Side-chain substitutions in a nanobody against aldehyde-alcohol dehydrogenase

A loop proline, with histidines close by on either side, marks the site considered here on bacterial aldehyde-alcohol dehydrogenase. The binder is a nanobody that spans this loop, the start of the target chain and neighbouring helices. All structures and effects described are computational predictions rather than measurements, and real binding may differ.

Target sequence: MDMPKSLCAFGGLDAVTHALEAYVSVLASEFSDGQALQALKLLKENLPASYNEGSKNPVARERVHSAATIAGIAFANAFLGVCHSMAHKLGSQFHIPHGLANALLISNVIRYNANDNPTKQTAFSQYDRPQARRRYAEIADHLGLSAPGDRTAAKIEKLLAWLESLKAELGIPKSIREAGVQEADFLAHVDKLSEDAFDDQCTGANPRYPLISELKQILLDTYYGREYSEGQTTAKTEAVAAPKAEKKAKKSA

Starting nanobody: QVQLVESGGGVVQPGRSLRLSCAASGFVIRHFYMGWYRQAPGKQRELVASIDGLSGDTYYADSVKGRFTISRDNSKNTMYLQMNSLKPEDTAVYYCAKVKDGSLYFGDFVWGQGTQVTVSS

Folding the sequences together gives this model.
Amino acid sequence: MDMPKSLCAFGGLDAVTHALEAYVSVLASEFSDGQALQALKLLKENLPASYNEGSKNPVARERVHSAATIAGIAFANAFLGVCHSMAHKLGSQFHIPHGLANALLISNVIRYNANDNPTKQTAFSQYDRPQARRRYAEIADHLGLSAPGDRTAAKIEKLLAWLESLKAELGIPKSIREAGVQEADFLAHVDKLSEDAFDDQCTGANPRYPLISELKQILLDTYYGREYSEGQTTAKTEAVAAPKAEKKAKKSA
Amino acid sequence: QVQLVESGGGVVQPGRSLRLSCAASGFVIRHFYMGWYRQAPGKQRELVASIDGLSGDTYYADSVKGRFTISRDNSKNTMYLQMNSLKPEDTAVYYCAKVKDGSLYFGDFVWGQGTQVTVSS
């Protein structure tokens, strides 16, 4: 029996997020690095064909299955990060498939983690030298996404462009809103989701030590289909989420 | 919590039609692989029709192809099975199924309670 396209997409994108988070994890090692990079290469080469062709391309299907196993070995050693922390809570609250939740969040998590000067530093030595920005650029190089002379920022944007192109090909909605979560319901829970994600066991392996307000910002940006950027606050985001009355008042004035 | 509630079963004469409904709660049907299965007395539960949540692709068992139509209304979070030209061989308990989240095994489902369909003269 052919695996349904949704299971292929969600399982494949979950494996992509496993490998991405394992590679930039504070627990990453040379052992897990090789596995994460190999899994990403196999997924880039084979996931679209496996999704589109199914049993008509058993080689692609087998390679995606192998890549998911390899990514699993990588995260068993290096663990994960805040993408999975938030995806667990998003899925639990709104019953979104686990792989879909990760796919919705991963691009903004990359934008969040790719910072050499994070707002909060801890005394723990694994945060003394932020590595995620460089390591995302290494992934772009490994996947053949970068060009000679590209700077780190350009490499990360090409990684993000590849991820968004892959998600679009696999039919992934562009936002949590488009995935069918009602705005009032999301806003009623987003504070709790952010707090629970901060407390999730995966958060400790994230390359950037988060604030609850930063996790809330990622969730809100992902809900509204916005790209995460530094400097936005939870209070300002709440005002944006509720400005419909303010806009109407200005128009009636 | 995930819940699937089937309705619309009954006793009908051969050649007639029925429409089964599967009202879902605790998840958004749009995203999940879902299907209708049936089990006749003394037989194994078999796939009748399915719809992929992501692609919208449908599948039909050969025995029902051209007679049955699976559909969904995402606004009502409900899946349907339109059963036309019913035959005595379609007599079974019909079950709504949803793939479990996070399962790597296709066939690991959450099931409804079932609804009886009886086709007899």
């Amino acid at each position: 029996m052919d695996m349904p396209k949704s299971l292929c997409a969600f399982g494949g994108l979950d494996a992509v997020t496993h490998a991405l988070e394992a590679y930039v994890s504070v627990l990453a090692s040379e052992f897990s690095d090789g596995q994460a990079l190999q899994a990403l290469k196999l997924l880039k080469e084979n996931l679209p064909a496996s999704y589109n062709e199914g049993s008509k391309n058993p080689v692609a299907r087998e390679r995606v299955h192998s890549a998911a196993t390899i990514a699993g070995i990588a995260f068993a050693n290096a663990f994960l990060g805040v993408c999975h922390s938030m995806a667990h809570k998003l899925g639990s609250q709104f019953h979104i498939p686990h792989g879909l939740a990760n796919a919705l969040l991963i691009s903004n998590v990359i934008r969040y983690n790719a910072n050499d000067n994070p707002t909060k530093q801890t005394a723990f030595s694994q945060y003394d030298r932020p590595q995620a920005r460089r390591r995302y650029a290494e992934i772009a190089d490994h996947l053949g996404l970068s060009a000679p002379g590209d700077r780190t920022a350009a490499k990360i944007e090409k990684l993000l462009a590849w991820l968004e192109s892959l998600k679009a090909e696999l039919g992934i909605p562009k936002s949590i809103r488009e995935a069918g979560v009602q705005e009032a319901d999301f806003l009623a829970h987003v504070d709790k989701l952010s707090e629970d994600a901060f407390d999730d066991q995966c958060t400790g392996a994230n390359p950037r030590y988060p604030l609850i307000s930063e996790l809330k910002q990622i969730l809100l940006d992902t809900y509204y289909g916005r790209e995460y950027s530094e400097g936005q606050t939870t209070a300002k985001t709440e005002a944006v989420a509720a400005p419909k009355a303010e806009k109407k008042a200005k128009k009636s004035a | 919590q995930v819940q699937l509630v089937e309705s619309g079963g009954g006793v009908v004469q051969p050649g007639r039609s029925l429409r089964l409904s599967c009202a879902a709660s605790g998840f958004v049907i749009r995203h999940f692989y879902m299907g209708w299965y049936r089990q006749a007395p003394g037989k194994q539960r078999e796939l009748v029709a399915s719809i992929d949540g992501l692609s919208g692709d449908t599948y039909y068992a050969d025995s029902v192809k051209g007679r049955f139509t699976i559909s969904r209304d995402n606004s009502k979070n409900t899946m349907y099975l339109q059963m036309n030209s019913l035959k005595p061989e379609d007599t079974a308990v019909y079950y709504c199924a949803k793939v479990k989240d996070g399962s790597l095994y296709f066939g690991d489902f959450v099931w409804g309670q079932g609804t009886q369909v009886t086709v007899s003269s």

Residues are numbered sequentially along each chain, not by an antibody scheme. Each variant is built on the running best and compared with it.

The G26P and F106L variant of the binder is predicted to gain affinity. In CDR1, Gly26 makes a backbone hydrogen bond to target His95, whereas proline rests against that residue and may also stiffen the loop. In CDR3, Leu106 covers target Met1 and Pro4 as the phenylalanine does. This comparison cannot apportion the gain, and both substitutions enter the running best.

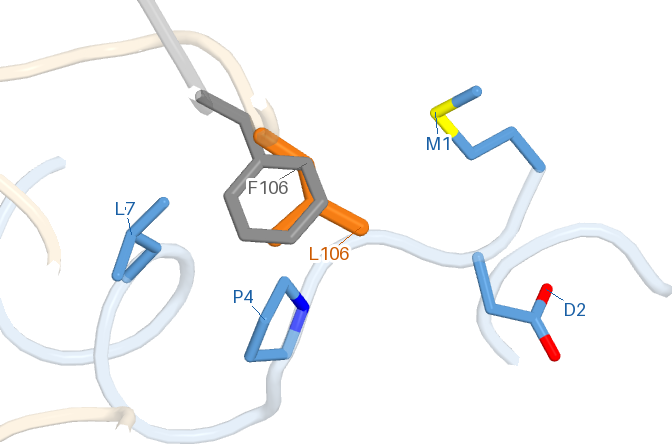
F106L beside target Met1, Pro4 and Leu7, with the old side chain in gray, the new one in orange and target residues in blue. Dashes in these pictures mark polar contacts in a single prediction; the discussion ignores those that don't recur across predictions.

If we introduce P26G, we can expect looser binding. The restored glycine only grazes target His95, against which the proline ring packs. Since the binder retains Leu106, the proline appears useful in itself, and it stays.

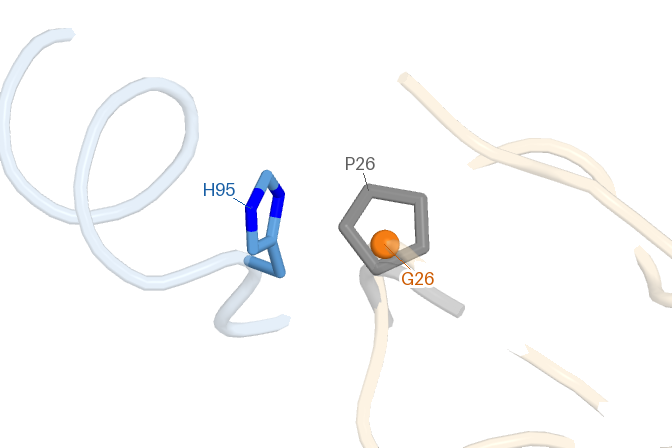
P26G beside target His95.

Our model estimates that Y33L with L106M greatly diminishes binding. In the running best, Tyr33 lies against target Pro4, and Leu106 against Met1 and Pro4. The variant cannot be placed reliably on the target, so its contacts are unknown. Losing an aromatic face beside a proline ring is a plausible cost, but either substitution could be responsible, and neither is kept.

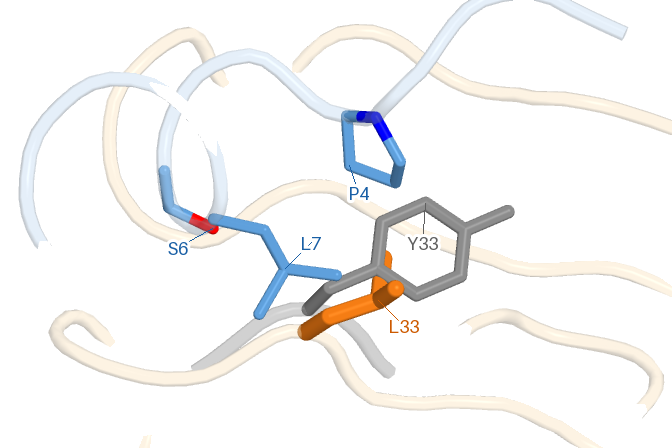
Y33L with target Pro4, Ser6 and Leu7.

The H31A variant loses predicted affinity. Binder His31 touches target Pro97, Leu100 and Ala179 and forms a hydrogen bond to the Ala179 backbone, while alanine reaches only Pro97. A methyl group probably leaves this largely nonpolar patch underfilled. Although binder Asp52 gains a hydrogen bond to the backbone of target Lys5, the running best is unchanged.

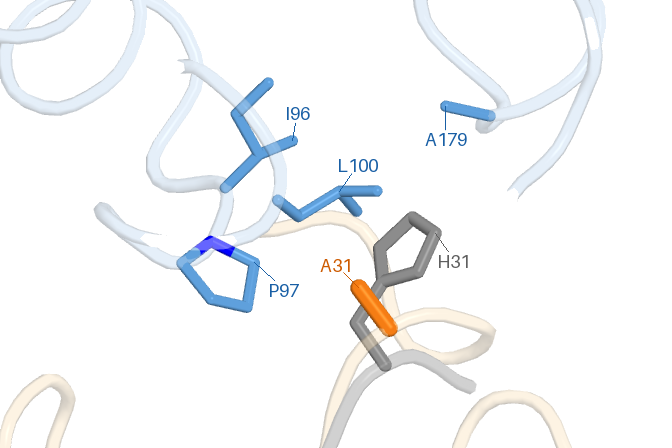
H31A among target Ile96, Pro97, Leu100 and Ala179.

With L54I, the expected result is looser binding. Leu54 in CDR2 sits against target Ser6 and Phe10, and isoleucine keeps these partners while adding Gly171, so the contacts do not explain the loss. Branching closer to the backbone may suit this loop less well. Leucine is retained.

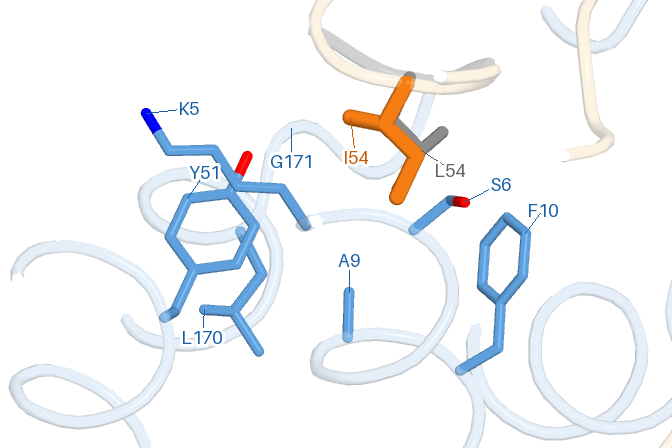
L54I near target Ser6, Phe10 and Gly171.

Our model estimates that L54S together with D57Q sharply reduces binding. Serine lacks the hydrophobic bulk that Leu54 sets against target Ser6 and Phe10, and glutamine lacks the charge behind the salt bridge from Asp57 to target Lys5. No dependable complex emerges, and the two effects cannot be separated. The pair is set aside.

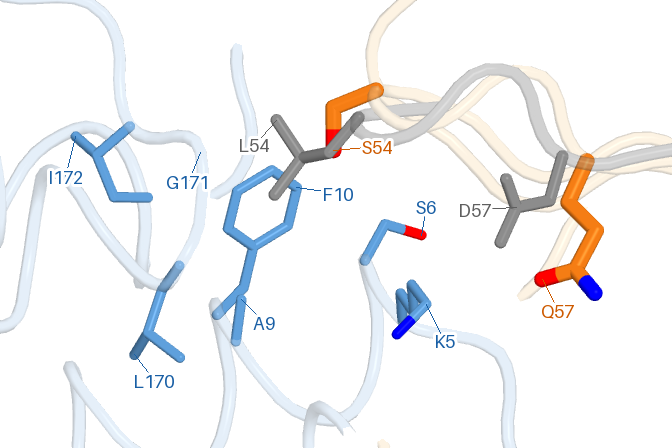
L54S and D57Q with target Lys5, Ser6, Phe10 and Gly171.

The H31W variant is predicted to gain a great deal of affinity. Tryptophan preserves the histidine's contacts with target Pro97, Leu100 and Ala179, including the backbone hydrogen bond, and extends to Phe10 and Pro173. The indole seems to fill the nonpolar patch while still offering an NH donor. Elsewhere, binder Leu54 now meets target Gly171, and binder Arg30 loses its hydrogen bond to the backbone of target Glu178. Trp31 joins the running best.

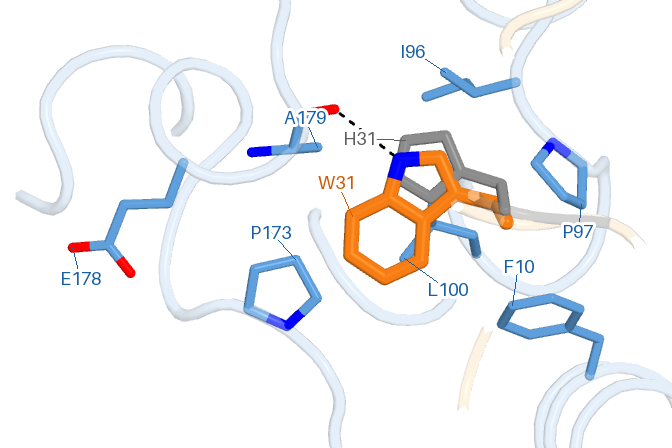
H31W among target Phe10, Pro97, Leu100, Pro173 and Ala179.

If we introduce D52Y, the prediction is much looser binding. Asp52 in CDR2 fits against target Lys5 and Ser6 and is hydrogen bonded to both the side chain and the backbone of Ser6. A bulky phenol probably cannot reproduce this compact polar arrangement, though the variant yields no trustworthy structure to inspect. Aspartate stays.

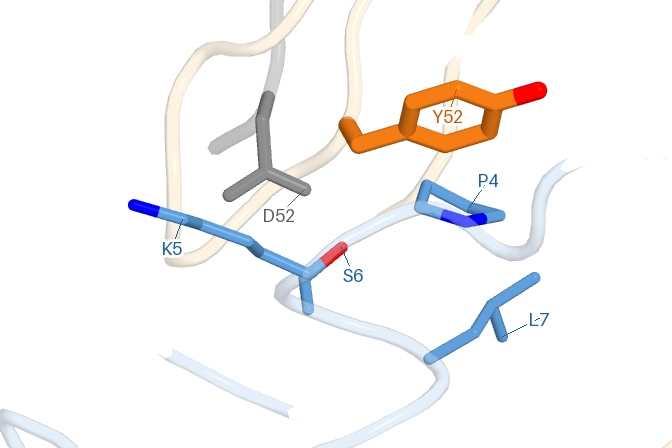
D52Y beside target Pro4, Lys5, Ser6 and Leu7.

Our model estimates that W31F diminishes binding. Phenylalanine touches the same target residues as tryptophan but has no side-chain donor for the Ala179 backbone, which suggests that this hydrogen bond adds to the value of the packing. Binder Leu54 also parts from target Gly171, while Arg30 regains its bond to target Glu178 and Leu106 picks up contact with target Met1. The running best keeps tryptophan.

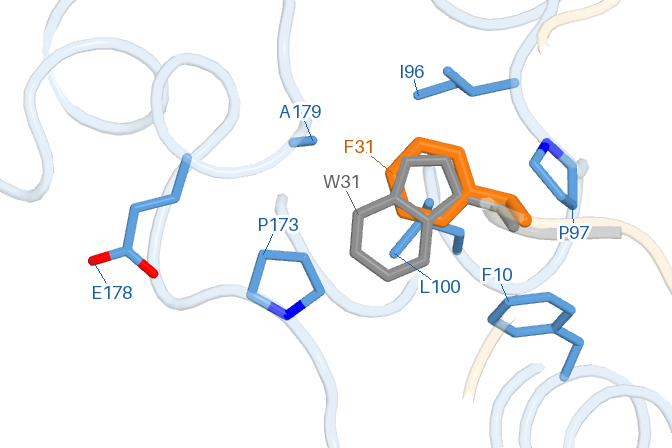
W31F among target Phe10, Pro97, Leu100, Pro173 and Ala179.

The D57S variant loses affinity in the model. Binder Asp57 pairs with target Lys5, whereas the short, neutral serine finds no lasting partner, and the contact between binder Leu54 and target Gly171 also lapses. A negative charge facing the lysine therefore appears useful, and Asp57 is retained.

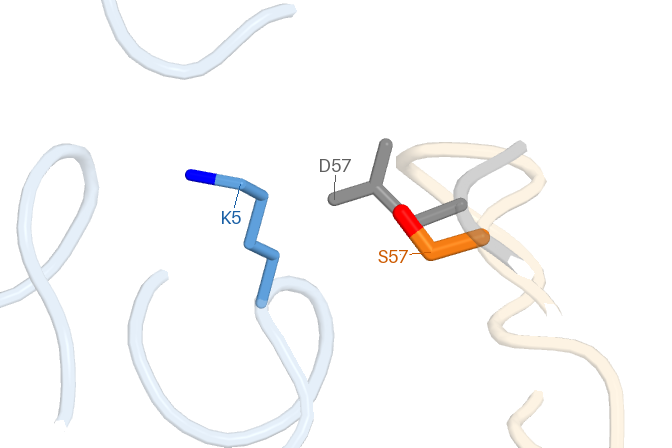
D57S beside target Lys5.

If we introduce D52Q and D57E together, we can expect far looser binding. The original aspartates hold target Ser6 by hydrogen bonds and Lys5 by a salt bridge, respectively. Both replacements are longer, and glutamine is also neutral, so reach or charge could be at fault. The modelled placement is too uncertain to say, and neither is carried forward.

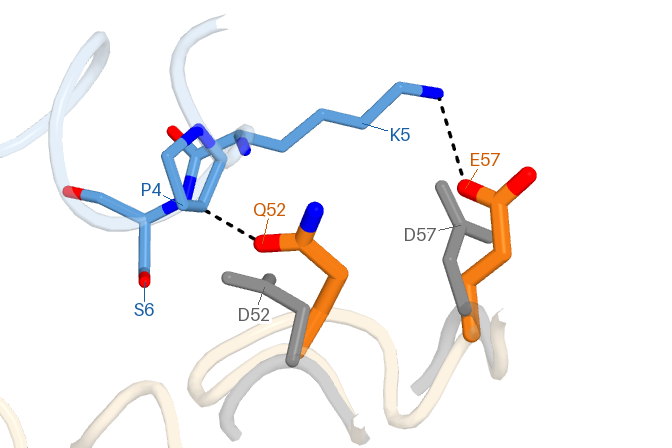
D52Q and D57E with target Pro4, Lys5 and Ser6.

Our model estimates that W31Y greatly weakens binding. Tyrosine still touches target Pro97, Leu100 and Ala179 and bonds to the Ala179 backbone, but it exchanges Phe10 and Pro173 for Ile96, while binder Leu54 loses target Gly171. Satisfying the hydroxyl may draw the ring away from part of the nonpolar patch. Given the milder loss with phenylalanine, a hydrogen bond seems unable to make up for poorer ring placement. Trp31 remains.

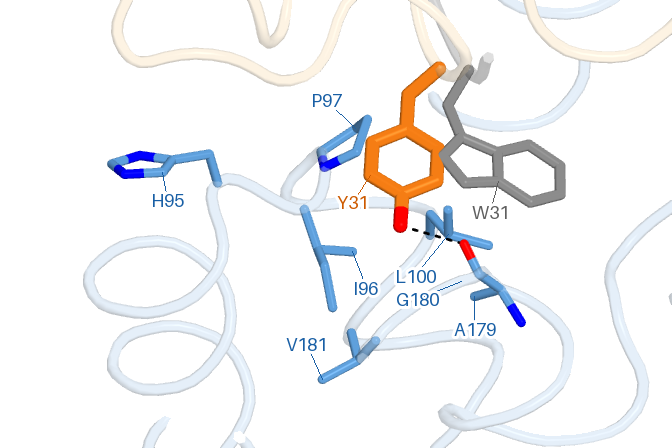
W31Y among target Ile96, Pro97, Leu100 and Ala179.

The D52S and S103Y variant is computed to lose much of its affinity. Serine at position 52 removes the carboxylate that engages target Ser6, while tyrosine adds bulk in CDR3 where Ser103 only brushes target Leu7. With no credible bound arrangement, the share of each is unknown, and both are dropped.

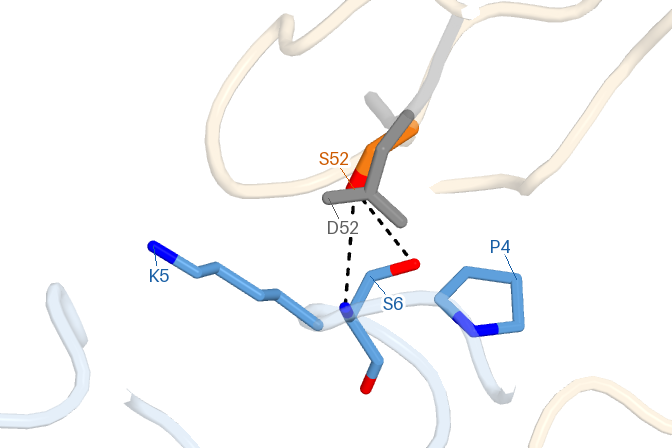
D52S beside target Pro4, Lys5 and Ser6.

With D52N alone, much looser binding is predicted. Asparagine is nearly the same size as aspartate, yet the model can no longer settle on a complex. Target Ser6 lies in the first turn of a helix, where exposed backbone NH groups often favor a negative partner. A need for a short carboxylate would fit every replacement tried at this position, and Asp52 is kept.

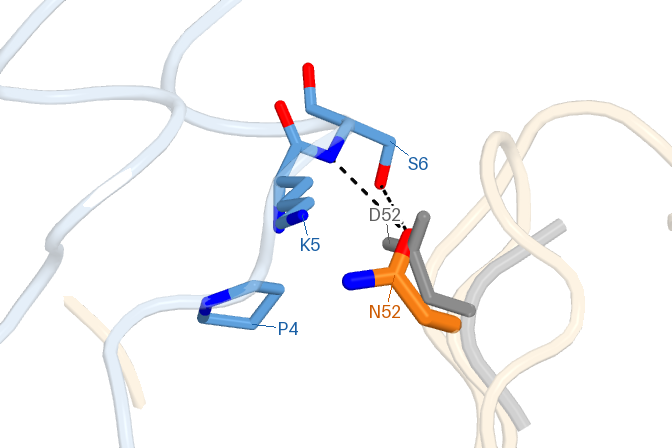
D52N beside target Pro4, Lys5 and Ser6.

Our model estimates that V28Q boosts binding. Val28 in CDR1 shares a main-chain hydrogen bond with target His95, whereas glutamine bonds to the backbone of Ala179 and lies against Gly180. Its longer, polar side chain plausibly suits exposed backbone that valine cannot engage. Binder Asp52 also gains contact with target Pro4, and Gln28 enters the running best.

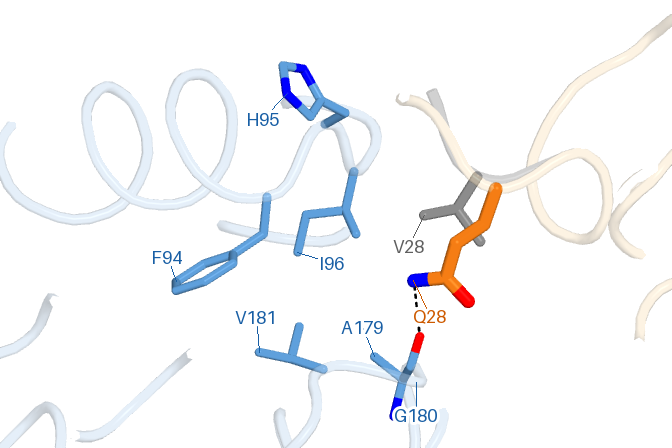
V28Q near target His95, Ala179 and Gly180.

The best design overall combines G26P, V28Q, H31W and F106L. It is predicted to bind far better than the starting nanobody, and its interface is modelled with confidence.

Final nanobody: QVQLVESGGGVVQPGRSLRLSCAASPFQIRWFYMGWYRQAPGKQRELVASIDGLSGDTYYADSVKGRFTISRDNSKNTMYLQMNSLKPEDTAVYYCAKVKDGSLYLGDFVWGQGTQVTVSS

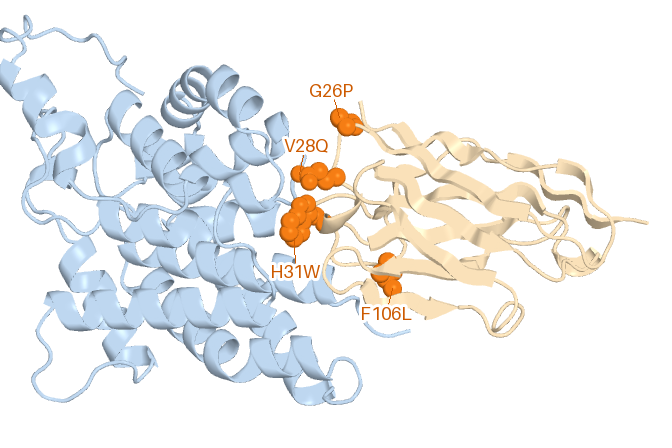
The whole final complex, with the target in pale blue, the binder in pale orange and side chains that differ from the start as orange spheres.

Against this target, the predictions favor a large aromatic side chain with a ring donor at binder position 31. In the final complex, tryptophan covers target Pro97, Leu100, Pro173 and Ala179 and bonds to the Ala179 backbone. Nearby, they favor proline at 26 against target His95 and glutamine at 28 beside Ala179 and Gly180. In CDR2, the preferred residues are aspartate at 52 for target Ser6, leucine at 54 for Phe10 and aspartate at 57 for Lys5. Binder Tyr33 and Leu106 pack around target Pro4, although neither is tested alone, and the contacts of Phe32, Val99 and Asp101 are not probed.

The predictions argue against shrinking position 31 or treating aromatic residues there as interchangeable, against isoleucine at 54, and against removing the charge at 57. Position 52 appears the least forgiving, since even the closest neutral counterpart of aspartate brings a large predicted loss.